# Binder design against lipoprotein LpqN

The target was lipoprotein LpqN from a Polyangiaceae bacterium, possibly a single domain of it: MQTTKLLFAAFALAAAACEPGPTSDVDQRSPDGELPTRTRDVPVSKAIDVTRVVWPERSSIDATTLGRMPEQARTKVGESLVPVMLPRGAGLVEKAVLVVKPAFTAISMTGEAEHAGLTVSVSATRVSHRYADIPKVEGPSRVRGGKPAFVTQNEAIWSVTWFEHGISYVVEVECARPGEDARCADDKFVMSLVEDLTFVGGAFEGGAK

The starting design was a 66-residue minibinder: MIEIIRMGKRYMVVVELDPDSYLAIKLYIYKDGKISFEAPAASEKDYDITTKELEKILEEVLKKIQ

The two are predicted to dock like this:
């Protein structure tokens, strides 16, 4: 009983903070009945935190990058309720595929030419679950002009998570052959990709005013 | 509704549970069979799912990805 709800309640963990560091406030007692075998405190209450989207100016849309995208992907960018950020160089956005939902947009890109052997994703969400008893922890890395970020690796996939435009972004980089590809040997390539992101648009609605 | 995007060695699976309340589950299924919840479903409200419902979702996903 408890493990079933715990497994699905973990969906409330923000993508930005799936690593152990952000949940290390140790003085809380274990919640009864929610995580009976866990050694860390489990929040006894949670709330949905809807962040206010801060749209960049429409005039700041990178029309060159947007124009490299397939027509179907460009249409989905215009439907996104979060500001869509994508890498500007050639060889990634040409095969972008988007999933657009009211609270998040996720983009998958298969690399071509000089980006052959890469799969890159960008995800953005404006809704997260917040546990009242867990303090926020800033990531130790800095991106995009000093914004706190978490940089992690799981299953040979590098991930960077940060806040910008009032929402949470995650960039992931996967190499087809991670043991043979210098772009996945450390975090330098994924960090440079995060710095290279450019605004390509969105619906310019759904944000708080 | 279930949307599946292939992402290298993973499938990103988005399960829309209630479109009117923007409730969705997002998970990753690796080709070696591992499952990861790297980005929890973005929703304006909580939603409980039973073990049986999860089993049905996973069965549908496995049929679609072969």
């Amino acid at each position: 009983m408890q493990t079933t709800k715990l497994l699905f309640a973990a969906f409330a963990l923000a993508a930005a903070a799936c690593e152990p560091g952000p949940t290390s406030d140790v003085d809380q007692r274990s919640p009864d009945g929610e995580l009976p075998t866990r050694t860390r405190d489990v929040p006894v209450s949670k709330a949905i935190d809807v962040t206010r989207v801060v749209w960049p100016e429409r005039s700041s849309i990178d029309a060159t990058t947007l124009g490299r995208m397939p027509e179907q992907a460009r249409t989905k960018v215009g439907e996104s309720l979060v500001p869509v950020m994508l890498p500007r160089g050639a060889g990634l956005v040409e095969k972008a595929v988007l999933v657009v939902k009211p609270a998040f947009t996720a983009i998958s890109m298969t690399g071509e030419a000089e980006h052959a052997g890469l799969t890159v994703s960008v995800s953005a969400t404006r809704v997260s679950h917040r546990y009242a008893d867990i303090p926020k922890v800033e990531g130790p890395s800095r991106v995009r002009g000093g914004k706190p970020a978490f940089v992690t690796q799981n299953e040979a996939i590098w991930s960077v998570t940060w806040f910008e435009h009032g929402i949470s972004y995650v960039v992931e980089v996967e190499c087809a052959r991670p043991g043979e590809d210098a772009r996945c040997a450390d975090d330098k390539f994924v960090m440079s990709l995060v710095e290279d992101l450019t605004f390509v648009g969105g619906a310019f609605e759904g944000g708080a005013k | 509704m279930i949307e599946i995007i292939r992402m290298g060695k993973r499938y990103m699976v988005v399960v829309e549970l209630d479109p009117d309340s923007y409730l969705a589950i997002k998970l990753y299924i690796y080709k070696d069979g591992k499952i990861s919840f790297e980005a929890p479903a973005a929703s304006e409200k909580d939603y409980d799912i039973t073990t049986k419902e999860l089993e049905k979702i996973l069965e549908e996903v496995l049929k679609k990805i072969q």

All structures and binding effects described here were computed, and none was measured in a laboratory.

## The site

The binder's strands initially lay across a target sheet bearing the nonpolar residues Val97, Val99, Phe104 and Ala106. Charged groups bordered this patch. Binder Glu3 formed a salt bridge with target Lys101, binder Arg10 with target Glu172, binder Lys34 with target Glu155, and binder Glu44 with target Arg126.

A script chose the swaps, all of them in the binder. Each variant was built from and compared with the reference, meaning the best design up to that point.

## The sheet face and its charged border

With Met12 to Phe, Ala42 to Ile and Asp46 to Asn introduced, predicted affinity held about steady. In the second strand, Phe12 kept methionine's contact with target Ala106 and also reached Phe104. In the loop, Ile42 met target Phe104 as alanine had, while Asn46 traded target Lys46 for Ile48. The binder shifted, bringing its Glu44 to target Ala103 and drawing its Tyr30 away from target Glu155. Larger nonpolar groups fitted here, but the combination brought no net benefit.

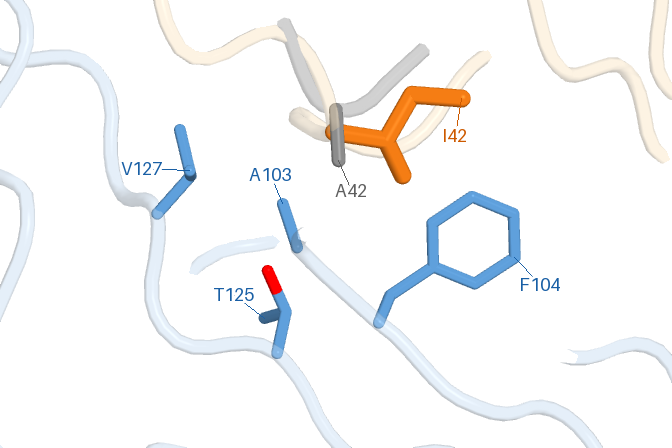
Ala42 to Ile near target Ala103, Phe104, Thr125 and Val127, with the old side chain gray, the new one orange and target residues blue. Each close-up shows one of several predicted models, with close polar atoms joined by dashes; only those that persist from model to model count as bonds in the text.

Met12 to Val, Glu16 to Lys and Lys34 to Leu together were a predicted loss for binding. The variant could not be placed reliably on the target, so explanations rest on the old contacts. Valine has less reach toward target Ala106, Lys16 put a positive charge near target Lys101, and Leu34 could not keep the salt bridge to target Glu155. Any of these might have contributed.

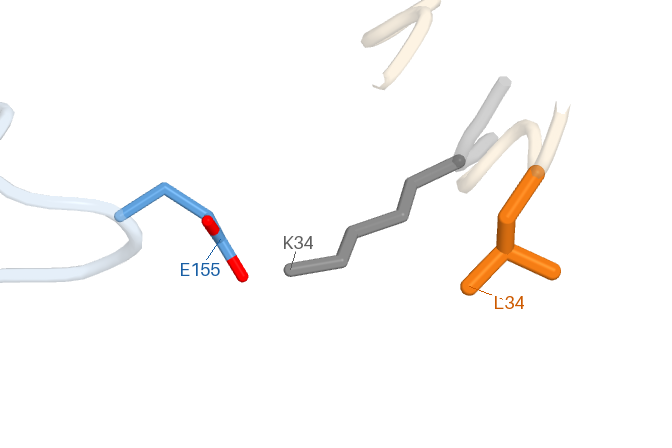
Lys34 to Leu near target Glu155, with the variant laid onto the reference pose.

The computed binding call for Arg10 to His, Tyr30 to Thr and Lys45 to Ile was a loss, with no dependable model of the complex. Arg10, in the second strand, had rested against target Ile157 while pairing with Glu172, a dual role that the shorter, mostly neutral histidine is poorly suited to fill. Position 30 also gave up the ring that met target Glu155. Lys45 had only grazed target Ile48.

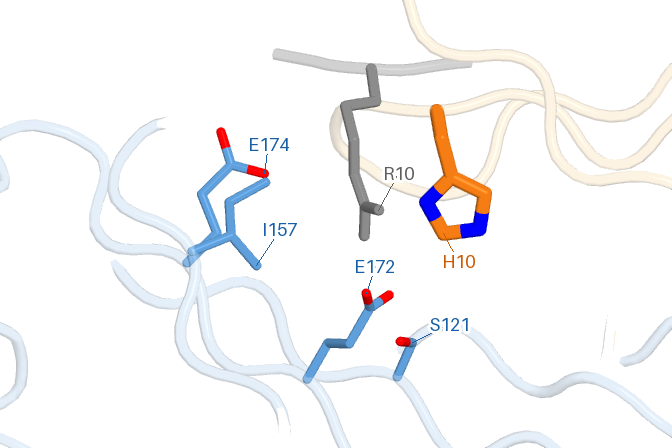
Arg10 to His among target Ser121, Ile157, Glu172 and Glu174, overlaid on the reference pose.

Arg10 to Val alone made the binder inferior to the reference in predicted binding, and its placement was uncertain. Valine is nonpolar like the stem of arginine, but offers neither the length nor the charge to reach target Glu172. This single swap showed that position 10 mattered by itself.

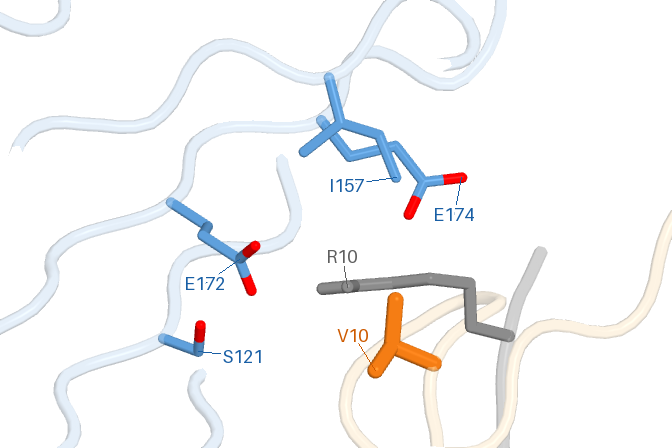
Arg10 to Val near target Ile157, Glu172 and Glu174, overlaid on the reference pose.

For Glu3 to Arg, Ile49 to Leu and Thr50 to Ile, modelled binding deteriorated and no clear arrangement emerged. Glu3, in the first strand, had paired with target Lys101, so arginine would turn an attraction into a repulsion. That is a plausible cause, since loop positions 49 and 50 had no lasting target contact, although their swaps were not tested separately.

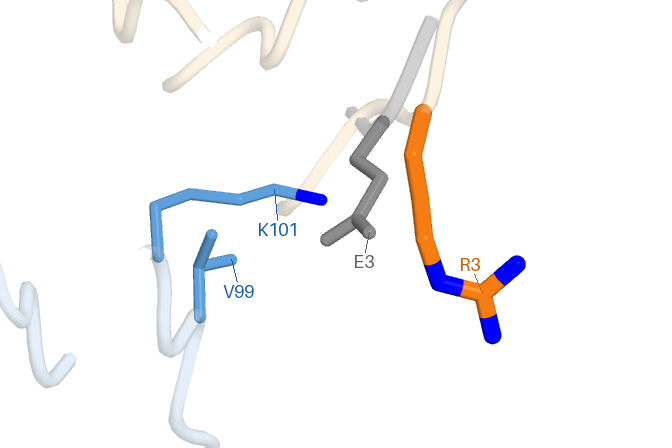
Glu3 to Arg beside target Val99 and Lys101, overlaid on the reference pose.

## The fourth strand and the following loop

Glu38 to Ala, Ser43 to Leu and Glu44 to Leu were predicted to disfavor complex formation, leaving the binder's position unresolved. Ala38 removed a negative charge close to target Glu172, which in principle could help. However, Glu44 had touched target Val50 and paired with Arg126, and leucine cannot form that salt bridge. Leu43 also added bulk where serine had only skimmed target Ile48, Val127 and His129.

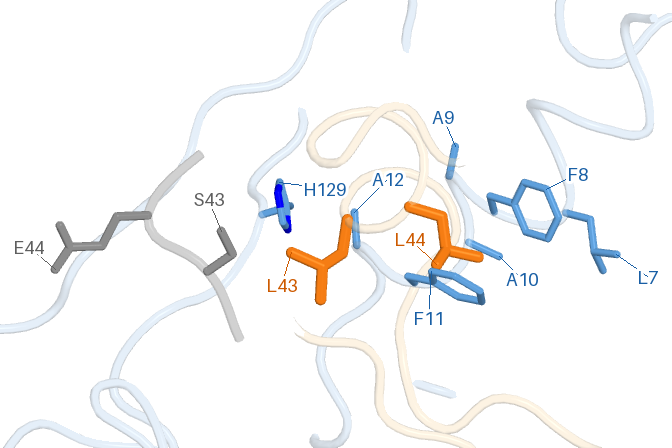
Glu44 to Leu and Ser43 to Leu, with target Leu7 through Ala12 and His129, overlaid on the reference pose.

With Ile35 to Val, Ala39 to Thr and Pro40 to Ala introduced, predicted affinity rose, and this variant became the reference. None of these fourth-strand positions held a steady target contact before or after. The binder nevertheless moved, so that its Ala41 met target Phe104 and its Ala42 met target His129, while its Tyr30 left target Glu155. Replacing proline frees the backbone and threonine suits strands, so the effect may have come through strand shape. No one swap could be credited.

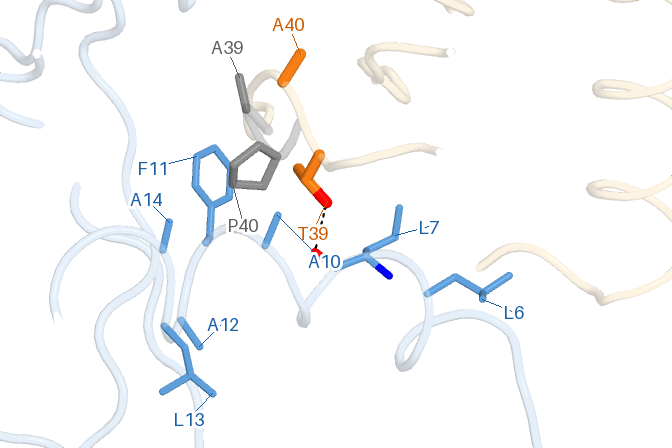
Pro40 to Ala and Ala39 to Thr near target Leu6, Leu7 and Ala10 through Ala14.

Arg10 to Val, Ala41 to Met and Ser43 to Met were a large predicted loss for binding, and gave no trustworthy complex. Val10 again removed the salt bridge to target Glu172. The methionines added long side chains where Ala41 had met target Phe104 and Ser43 had brushed target Ile48 and Val127. Their share of the loss was unclear, because Val10 had already been unfavorable alone.

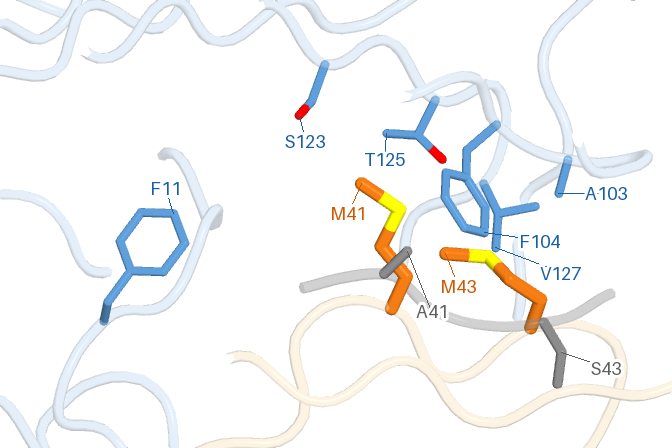
Ala41 to Met and Ser43 to Met with target Phe11, Ala103, Phe104, Ser123, Thr125 and Val127.

The computed binding call for Asp48 to His was essentially no change. The binder moved, but neither side chain at this loop position engaged the target consistently. The negative charge appeared dispensable in this reference.

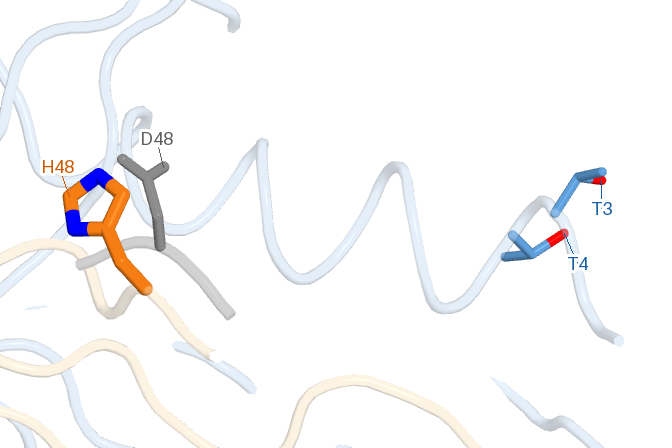
Asp48 to His near target Thr3 and Thr4.

## The nonpolar patch and its neighbors

Ile5 to Leu, Ala41 to Tyr and Asp48 to Glu left the binder on par with the reference in predicted binding. In a shifted complex, first-strand Leu5 kept isoleucine's contacts with target Val97 and Val99 and extended to Ala106 and Ser108. Tyr41 stayed against target Phe104, reached Ser123 and Thr125, and hydrogen-bonded to Ser123. Glu48, like aspartate, found no regular partner. The broader contact surface did not produce a better design.

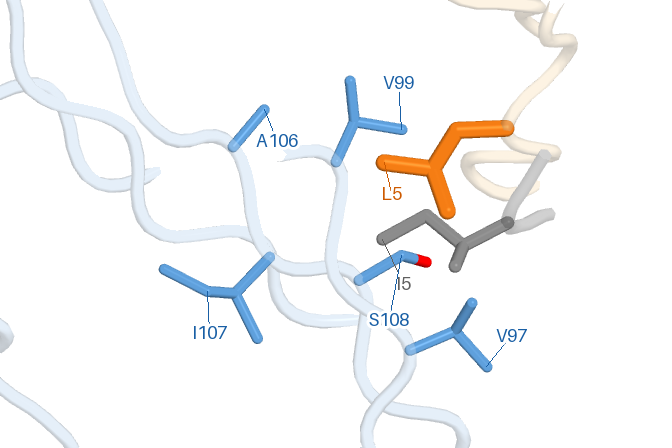
Ile5 to Leu over target Val97, Val99, Ala106, Ile107 and Ser108.

For Arg10 to Tyr, modelled binding deteriorated, and the binder could not be positioned with any certainty. Tyrosine offers a large surface that might have lain against target Ile157, but no positive charge for Glu172. Since small and large neutral replacements had both fared worse, arginine's charge and flexible reach probably mattered more than bulk.

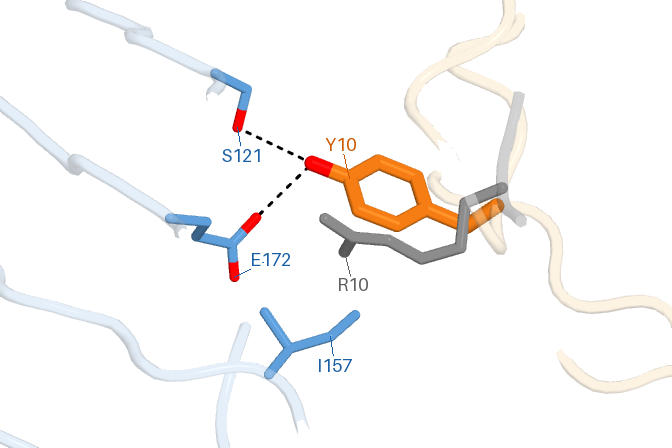
Arg10 to Tyr near target Ser121, Ile157 and Glu172.

Ile5 to Leu by itself was predicted to leave complex formation largely unaffected. Leucine again added target Ala106 and Ser108 to the existing contacts with Val97 and Val99. The two isomers branch at different points, but both suited this patch, and Ile5 stayed in the reference.

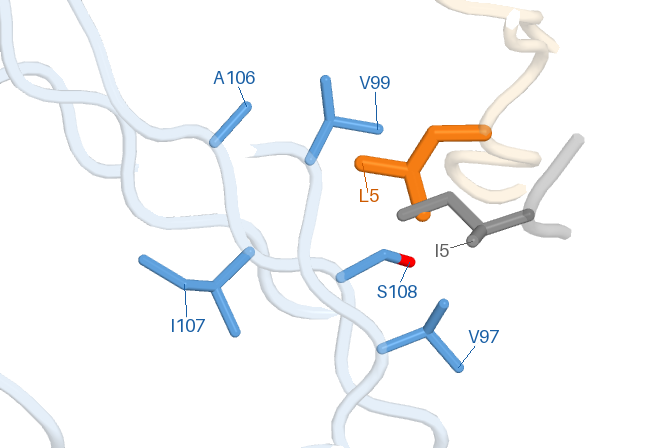
The single Ile5 to Leu swap with target Val97, Val99, Ala106, Ile107 and Ser108.

With Glu3 to Ser, Ile5 to Val and Lys45 to Arg introduced, predicted affinity fell sharply and no credible bound structure resulted. Ser3 gave up the salt bridge to target Lys101, while Val5 shortened the side chain covering target Val97 and Val99. Arg45 kept the charge of a residue that had only glanced off target Ile48. Weakening neighboring first-strand contacts together seems the likeliest explanation.

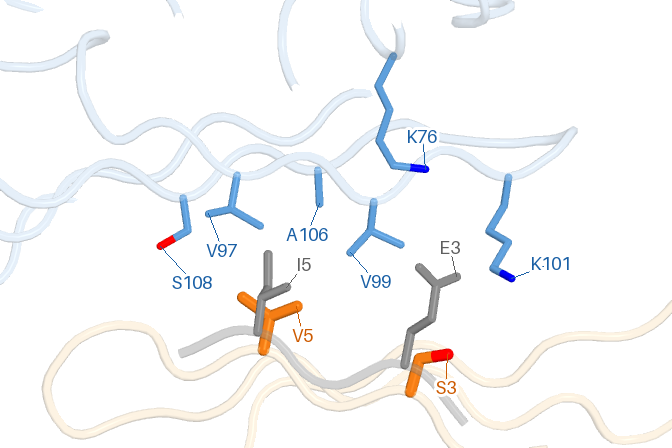
Ile5 to Val and Glu3 to Ser with target Lys76, Val97, Val99, Lys101, Ala106 and Ser108.

## The outer strand and the central sheet

Lys34 to Ser, Phe37 to Tyr and Glu59 to Asp were a predicted gain for binding, and all were carried forward. Lys34 had by now lost its salt bridge, and Ser34 only brushed target Gln28. Phe37 had grazed target Leu6, whereas Tyr37 had no stable partner. Helix position 59 made no steady contact in either form.

The binder resettled, with Arg10 closer against target Glu172, Tyr30 back at target Glu155 and Glu44 against target Val50. Binder Ala42 left target His129, and binder Asp46 lost a salt bridge to target Lys46. The swapped residues' own contacts did not explain the gain.

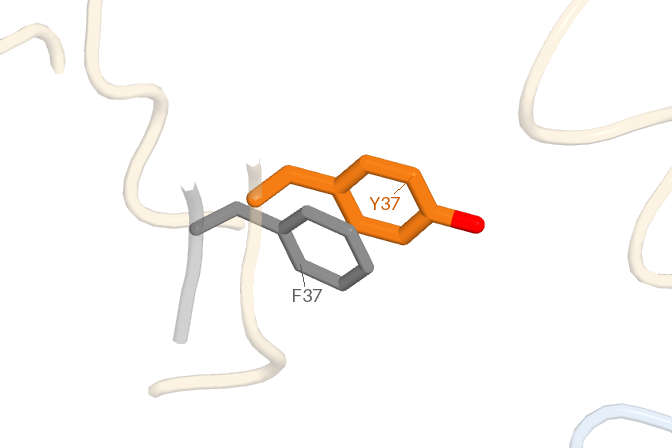
Phe37 to Tyr, with the old binder laid onto the new pose and no target residue close enough to draw.

The computed binding call for Ile5 to Leu in this new background was a gain, and Leu5 entered the reference. Here Ile5 had touched only target Val99, whereas leucine reached Val97, Val99, Ala106 and Ser108. The same swap had been neutral when isoleucine still reached target Val97, which suggests that its value depended on how the binder sat.

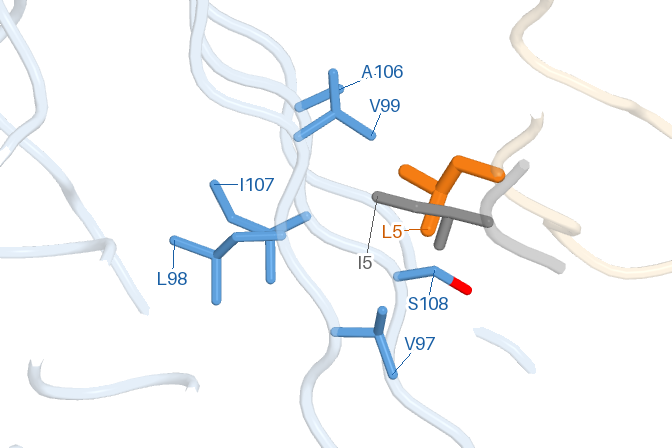
Ile5 to Leu against target Val97, Leu98, Val99, Ala106, Ile107 and Ser108.

Tyr37 to Thr made the binder far inferior to the reference in predicted binding. In that reference the fourth-strand tyrosine lay against target Leu35, while threonine merely skimmed target Ala9. The complex rearranged, separating binder Met7 from target Ser121 and binder Tyr47 from target Val44, and breaking the salt bridge between binder Glu44 and target Arg126. The ring may have supported the binder's shape or seating, since the losses spread well beyond its own contact.

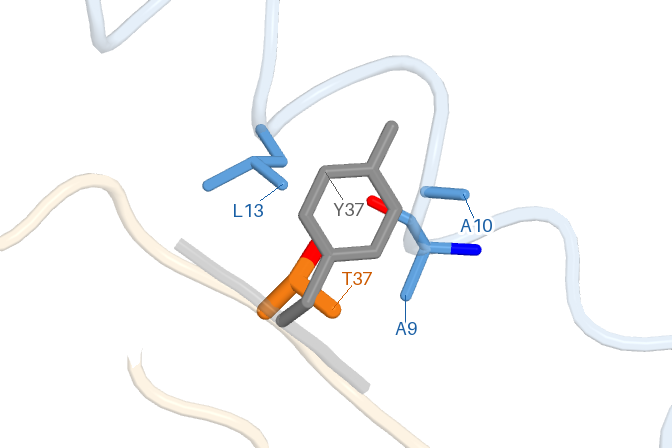
Tyr37 to Thr near target Ala9, Ala10 and Leu13, with the old binder laid onto the new pose.

For Val14 to Phe, modelled binding improved, and the swap was kept. Valine in the second strand had touched only target Lys101. Phenylalanine spanned target Val99, Lys101, Phe104 and Ala106, apparently filling nonpolar space that valine could not reach.

As the binder adjusted, its Leu5 gained target Ile107, its Met12 met target Phe104 and its Tyr30 hydrogen-bonded to target Glu155. Binder Tyr22 and Ala24 left target Phe104, and Tyr22 lost a hydrogen bond to the backbone of target Ala103.

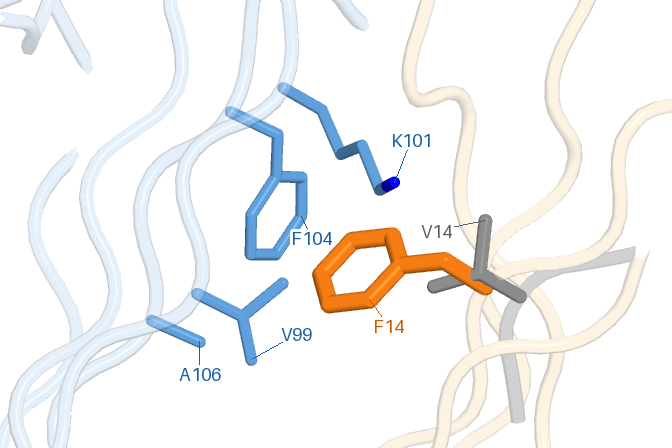
Val14 to Phe among target Val99, Lys101, Phe104 and Ala106.

## The resulting complex

The Phe14 variant was the best overall, with far better predicted binding than the start and a confidently modelled interface. It carried Leu5, Phe14, Ser34, Val35, Tyr37, Thr39, Ala40 and Asp59.

Its sequence was: MIEILRMGKRYMVFVELDPDSYLAIKLYIYKDGSVSYETAAASEKDYDITTKELEKILDEVLKKIQ

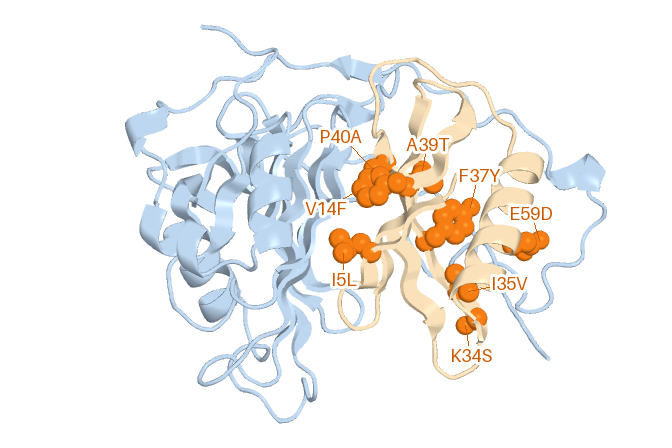
The whole final complex, with the target pale blue, the binder pale orange and side chains that differ from the start as orange spheres.

## What this target wants from a binder

The predictions favored broad nonpolar coverage of the target sheet. Binder Leu5 covered target Val97, Val99 and Ala106 through Ser108, while binder Phe14 and Met12 met at target Phe104. Leucine at position 5 and phenylalanine at 14 each helped as single swaps, though leucine did so only in the later background.

Around this patch, the predictions favored complementary charges: binder Arg10 for target Glu172, binder Glu3 for target Lys101 and binder Glu44 for target Arg126. The evidence was firmest for Arg10, as the others were only changed alongside further swaps. The final model also paired binder Lys26 with target Glu172 and held binder Tyr30 against target Glu155. Binder Val35, Ile49 and Thr51 made backbone-to-backbone hydrogen bonds with target Lys5, Val44 and Val42, respectively.

At the edge, the predictions favored an aromatic ring at binder position 37, which finally rested against target Leu6, and the combination of Val35, Thr39 and Ala40. They argued against neutralizing Arg10, shrinking Tyr37, removing the acids at positions 3 and 44, or assuming that added bulk and extra contacts will always strengthen binding.